Client: The target is a DUF3305 domain-containing protein from Thiotrichales: MSTHHPETLPQALPIAAILEKRPSISRWADAYWTATGVIVGERSEPNATLLHTSNGIAQYLYPGLTARLHLDECESYYHNLKAPYPSGYIVASLAADGTPTPYHFTLSFDEANSYLQGSAQVYPVPLPPELYCWVEAYVLEHYAPELRKKRRLTDINDKGH

The starting minibinder is: QFFFYDSAEDYLRAQYAKYGPGWSPEEKELFAEFARDFAGMVDQIILNQEFNAFLRILERRRQ

Folding the sequences together gives this model.
Amino acid sequence: MSTHHPETLPQALPIAAILEKRPSISRWADAYWTATGVIVGERSEPNATLLHTSNGIAQYLYPGLTARLHLDECESYYHNLKAPYPSGYIVASLAADGTPTPYHFTLSFDEANSYLQGSAQVYPVPLPPELYCWVEAYVLEHYAPELRKKRRLTDINDKGH
Amino acid sequence: QFFFYDSAEDYLRAQYAKYGPGWSPEEKELFAEFARDFAGMVDQIILNQEFNAFLRILERRRQ
Repeated sequence: MSTHHPETLPQALPIAAILEKRPSISRWADAYWTATGVIVGERSEPNATLLHTSNGIAQYLYPGLTARLHLDECESYYHNLKAPYPSGYIVASLAADGTPTPYHFTLSFDEANSYLQGSAQVYPVPLPPELYCWVEAYVLEHYAPELRKKRRLTDINDKGH
Repeated sequence: QFFFYDSAEDYLRAQYAKYGPGWSPEEKELFAEFARDFAGMVDQIILNQEFNAFLRILERRRQ
């Protein structure tokens, strides 16, 4: 809820990733993997727990990830929240057969791209409401871009109320 | 979207510079096919997944 103003926001939240294995869309990959989302909360399922299969699409749960917020990334978070599709980024290692294993999660676009330049695979995911609100509260507490602009003639007589 | 590259062509050029010296003529020809398939790709994340699949194909062909 937008009315929540926690005095001590957690700096980390446990998350689990949901990935899907789909039939290949190219002659190069054996399968096409996507990430459909993340769930906030601790989960006890083992990695790669099959959740559902239908029409050649298999969904898997990957618990054991953590979303972390950092003070020096608040500008990045602010722009992320204002983007058309606010996103998190799941980072995964790839087995010899191309099967991903998620091992890291970041809300930073620049961090995600640095993994892409190595041997890791990255999957963007939409932010669920709980995660969106958490990031929004953190940004509101620690980042105020409108307050960095100088006051102009519009406030000559007095401060706005 | 491309983060550290200007385009799919820029990405592909960088991968060729990094890996190409170690490829046989047949492997270079396969890369040319890969590059043609993805020359217009606008999403670096998808292109990265496909390029990793390409590298696994080359590894399998070597044994």

Consultant: The structures and binding outcomes here are all computed predictions, unconfirmed by measurement.

Client: What happens to binding when the binder carries E33->D + F34->M + E50->D?

Consultant: It is predicted to deteriorate sharply. Originally, binder E33 forms a salt bridge with target R27, E33 and F34 rest against target W28, and E50 hydrogen-bonds to target S26. Shortening both acids and removing a ring may loosen this grip, but the mutant has no reliable pose, and no single change can be blamed.

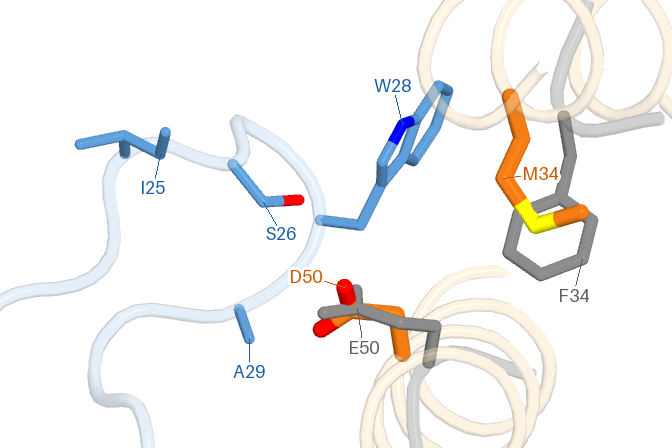
Binder changes E50->D + F34->M, with old side chains gray, new ones orange, and target I25, S26, W28 and A29 blue. The close-ups each come from a single predicted structure, whose polar contacts are dashed; the discussion ignores those that don't recur across predictions.

Client: How would you classify the effect of A53->F: increased, decreased or unchanged binding?

Consultant: Greatly decreased, by prediction. Binder A53, in helix 3, sits against target A29. Phenylalanine also reaches target G98, but the ring is probably too bulky for this spot.

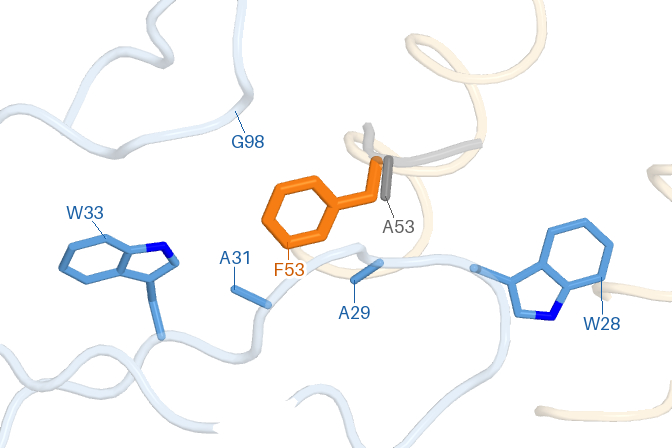
Binder change A53->F, with target W28, A29 and G98.

Client: Would F54->K be preferred over the working design?

Consultant: No, the working design is expected to bind far better. Binder F54 lies against target W28, while the lysine mutant cannot be placed with confidence. A flexible, charged side chain is probably a poor partner for that broad indole ring.

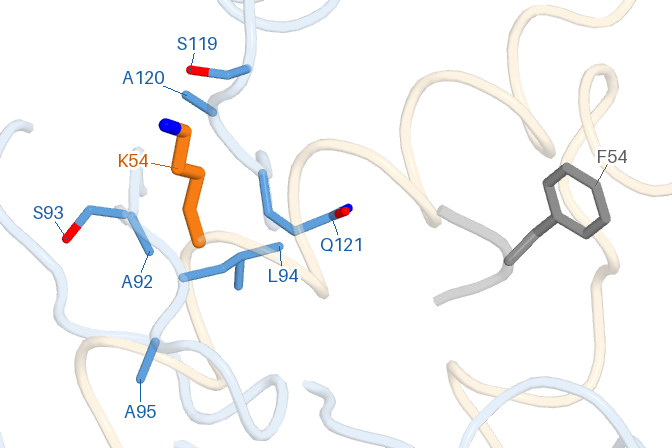
The F54->K mutant laid onto the earlier pose, with target L94, S119 and Q121.

Client: What happens with Q49->K?

Consultant: Predicted binding falls steeply. Binder Q49, in helix 3, only grazes target Y32, W33, Q121 and Y123. Lysine's charge or length may be unwelcome there, though there is no dependable pose to show why.

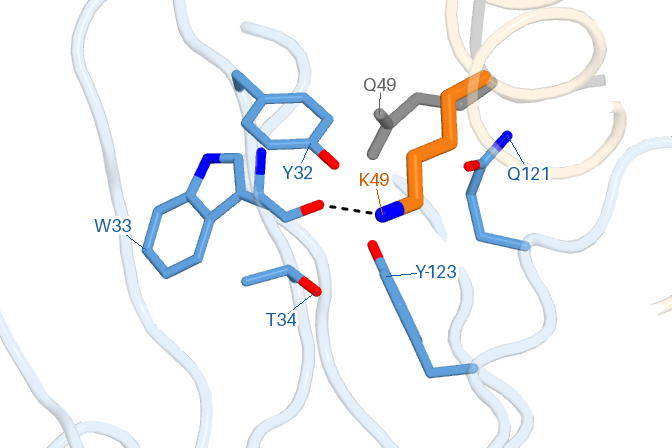
Binder change Q49->K, with target Y32, W33, Q121 and Y123.

Client: How do you classify D37->S + I45->N + E50->D?

Consultant: As a predicted decrease. Serine gives up binder D37's salt bridge to target R27 and hydrogen bond to W28. Asparagine loses I45's packing against target L116 and P124, and its backbone hydrogen bond to Q121. Binder D50 still bonds to target S26. New hydrogen bonds from binder Y5 and Y19 to target Q117 and S119 apparently cannot compensate.

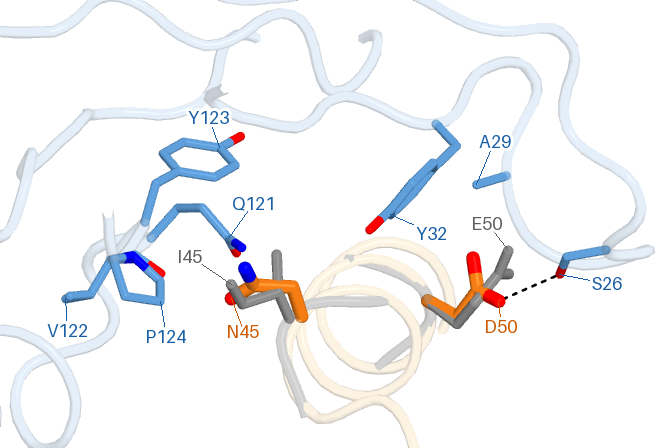
Changes I45->N + E50->D, with the old binder laid onto the new pose beside target S26, Q121 and P124.

Client: Would D37->E be preferred?

Consultant: No, it is modelled to bind less well. This helix 2 position keeps its hydrogen bond to target W28 but loses the salt bridge to R27, and binder E33 slips off W28. Since the charge is the same, the extra length probably matters.

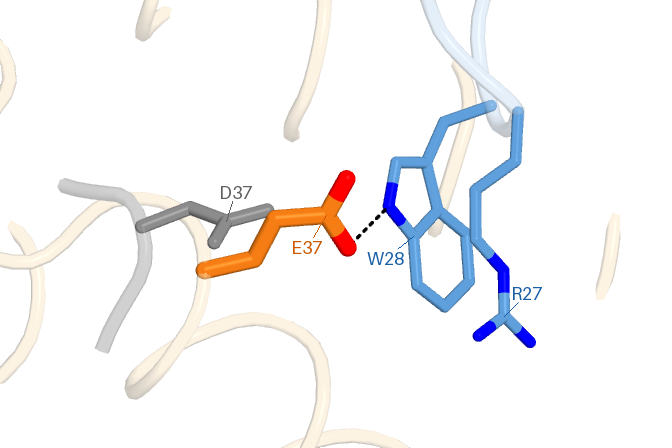
Binder change D37->E, with target R27 and W28.

Client: What does F34->I + Q44->S + N48->Y do to binding?

Consultant: The prediction is that it weakens. Binder I34 still meets target W28, and position 44 loses only faint contacts. Tyrosine trades N48's hydrogen bond to target Q121 for packing against L116. Binder F4 and Y5 gain contacts, but the losses include D37's salt bridge to target R27. The changes' separate effects are unknown.

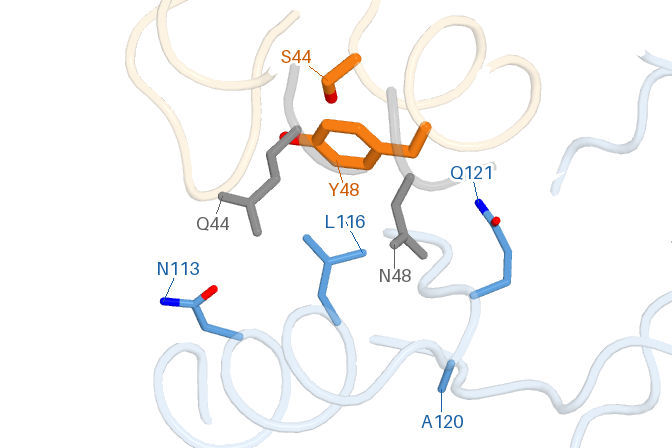
Binder changes N48->Y + Q44->S, with target N113, L116 and Q121.

Client: Is binding increased, decreased or unchanged with E50->H?

Consultant: Increased, by prediction, so this replaces the starting sequence as the working design. Binder E50, in helix 3, hydrogen-bonds to target S26. Histidine instead bonds to target S24 and leans on Y32. Its polar ring seems suited to a site offering both a hydroxyl and an aromatic surface.

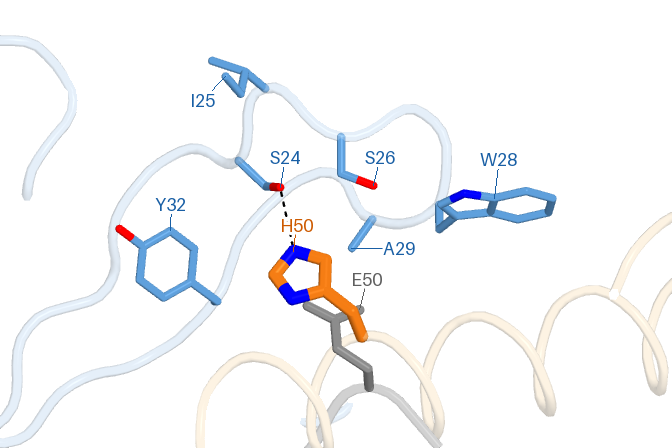
Binder change E50->H, with target S24, S26 and Y32.

Client: Would adding Q49->E be preferred?

Consultant: Yes, it is expected to bind better, and it is carried forward. Glutamate keeps glutamine's hydrogen bond to the target W33 backbone, adds bonds to target Q121 and Y123, and nestles against Y32, W33 and Y123. Binder F3 and F4 also gain packing. A carboxylate accepts hydrogen bonds through both oxygens, which plausibly suits this cluster of donors, as lysine would not.

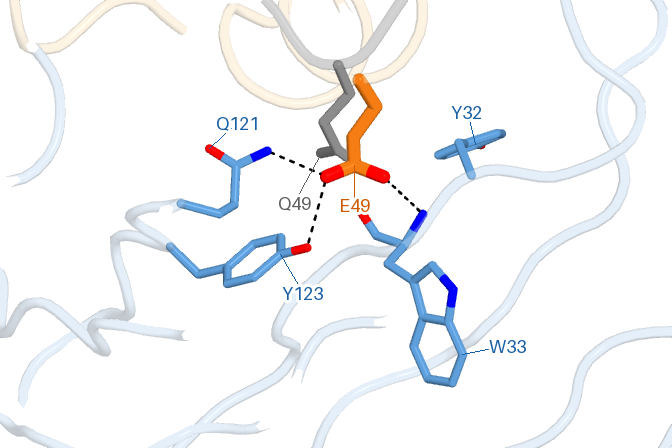
Binder change Q49->E, with target Y32, W33, Q121 and Y123.

Client: What happens when the binder carries I45->S?

Consultant: Computed binding deteriorates. In the working design, I45 of helix 3 presses against target T34, Y123 and P124. Serine substitutes backbone-mediated hydrogen bonds with target Q121 and V122, while binder E49 loses its bond to Q121. Nonpolar bulk seems worth more here than those polar links.

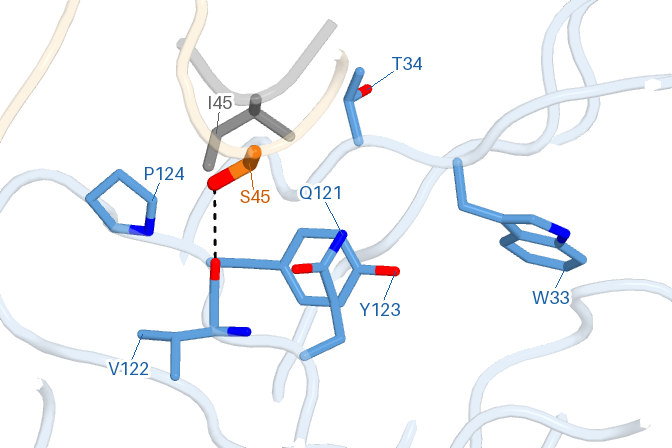
Binder change I45->S, with target T34, Q121, V122, Y123 and P124.

Client: How would you classify F3->P?

Consultant: Predicted binding is about unchanged, and the working design stays. Binder F3, in the N-terminal loop, rests on target P124, whereas proline only brushes target F109 and P124. This ring appears dispensable.

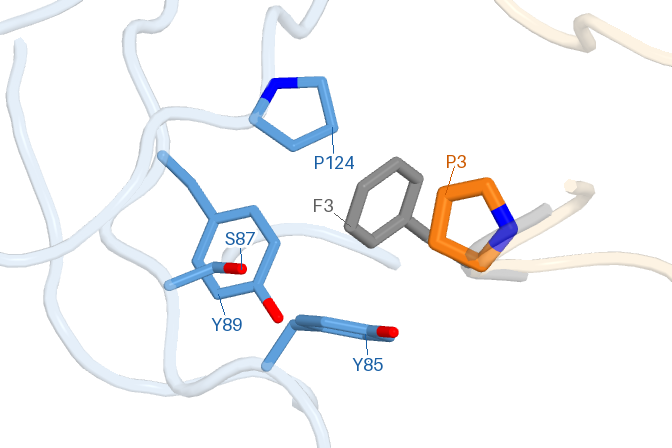
Binder change F3->P, with target Y85, Y89 and P124.

Client: Would R56->Y be the better choice?

Consultant: No, the working design is predicted to bind better. Binder R56, late in helix 3, lies against target D97, while tyrosine meets A96 instead. A positive charge may suit that acidic loop, although no salt bridge is modelled.

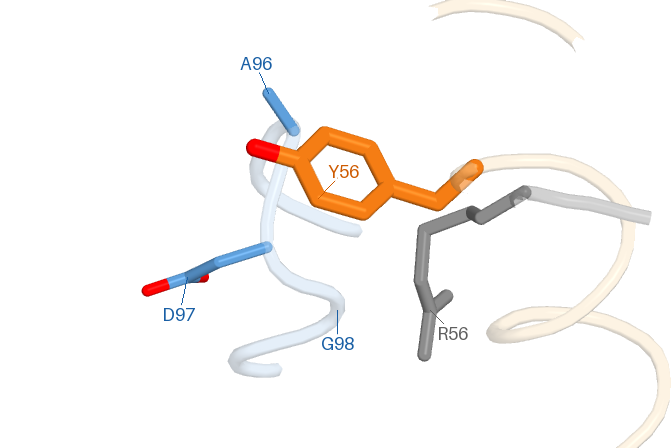
Binder change R56->Y, with target A96, D97 and G98.

Client: What happens with D37->L + I46->V + F54->W?

Consultant: Binding is expected to deteriorate badly. In the working design, D37 engages target R27 and W28, I46 touches target Y32, and F54 touches target W28. Leucine cannot make aspartate's polar bonds, and the other changes resize packing residues. Any could contribute, since no trustworthy pose emerges.

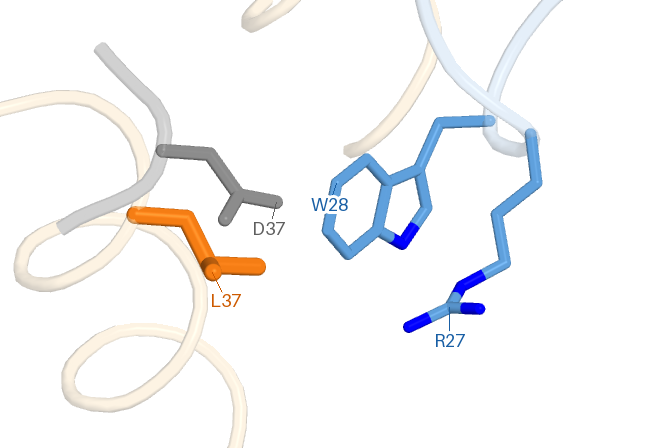
Binder change D37->L, with target R27 and W28.

Client: How do you classify A53->F on the present working design?

Consultant: Again a large predicted decrease. Alanine only skims target W28 and A29. Phenylalanine reaches target A29, Y32 and G98, but the binder shifts, its F2 gaining contacts as F3 and F4 lose some. The ring seems to fit only by displacing the binder.

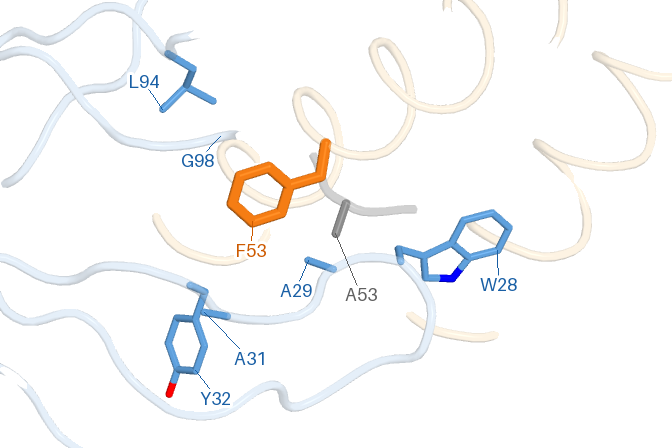
Binder change A53->F, with target A29, Y32 and G98.

Client: Would F34->V + D37->E + N48->M be preferred?

Consultant: No, its modelled binding is far worse. Binder V34 still touches target W28, and E37 here retains the salt bridge to target R27. Methionine swaps N48's hydrogen bond to target Q121 for contact with L116, and binder E33 leaves target W28. These contacts do not fully explain so large a drop.

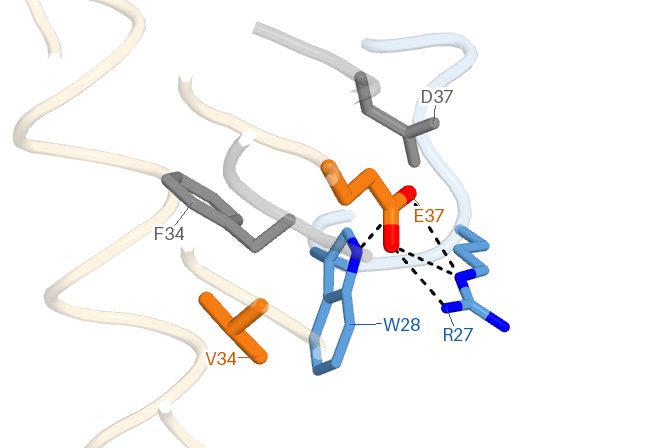
Binder changes D37->E + F34->V, with target R27 and W28.

Client: What happens with E26->D + Q44->E + N52->Y?

Consultant: Predicted binding improves, and all three changes are kept. Binder position 26 has no lasting target contact either way, and 44 still only grazes target L116. Tyrosine settles against target L94, which N52 merely brushes. Covering that leucine with a ring is a plausible cause, but no mutant isolates it.

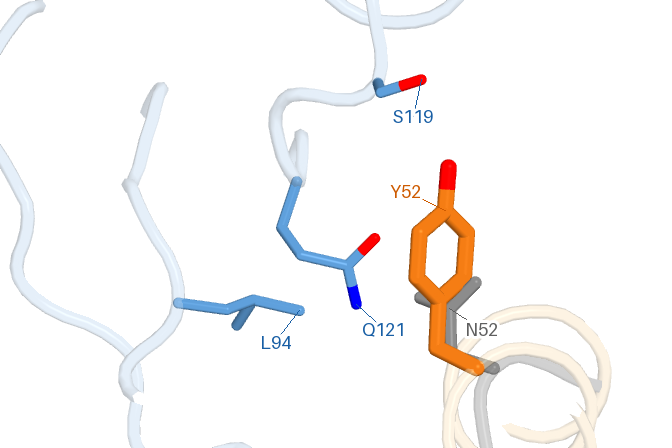
Binder change N52->Y, with target L94, S119 and Q121.

Client: Which design is best overall?

Consultant: The one carrying E26->D + Q44->E + Q49->E + E50->H + N52->Y, with a confidently modelled interface and far better predicted binding than the start: QFFFYDSAEDYLRAQYAKYGPGWSPDEKELFAEFARDFAGMVDEIILNEHFYAFLRILERRRQ

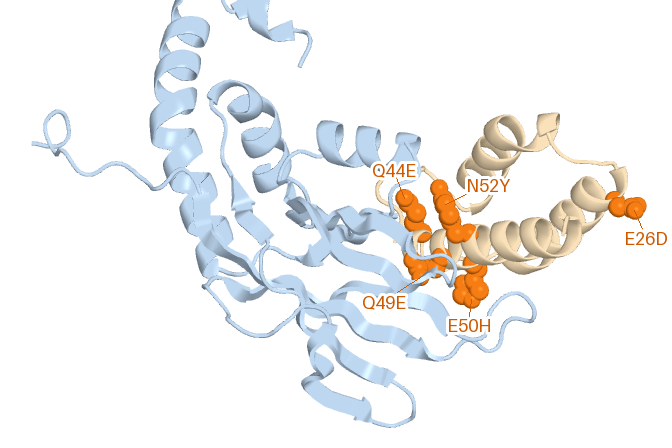
The whole final complex, with the target pale blue, the binder pale orange, and side chains that differ from the start as orange spheres.

Client: What does this target want from a binder?

Consultant: The predictions favor surrounding target W28 with the binder's nonpolar F34, F38, F54 and I57, while its acidic E33 and D37 pair with target R27. The clearest gains lie near target Y32, from glutamate accepting hydrogen bonds at binder position 49 and histidine's polar ring at 50.

Elsewhere, the favored design sets F4 against the target patch around Y89, F109 and L116, and hydrophobic I45 against target Y123 and P124. Its N48 hydrogen-bonds to target Q121, R56 lies by target D97, and Y52 may help by covering target L94.

The predictions argue for keeping binder position 53 small, and against lysine at 49 or 54, a longer acid at 37, a small polar residue at 45, or tyrosine at 56.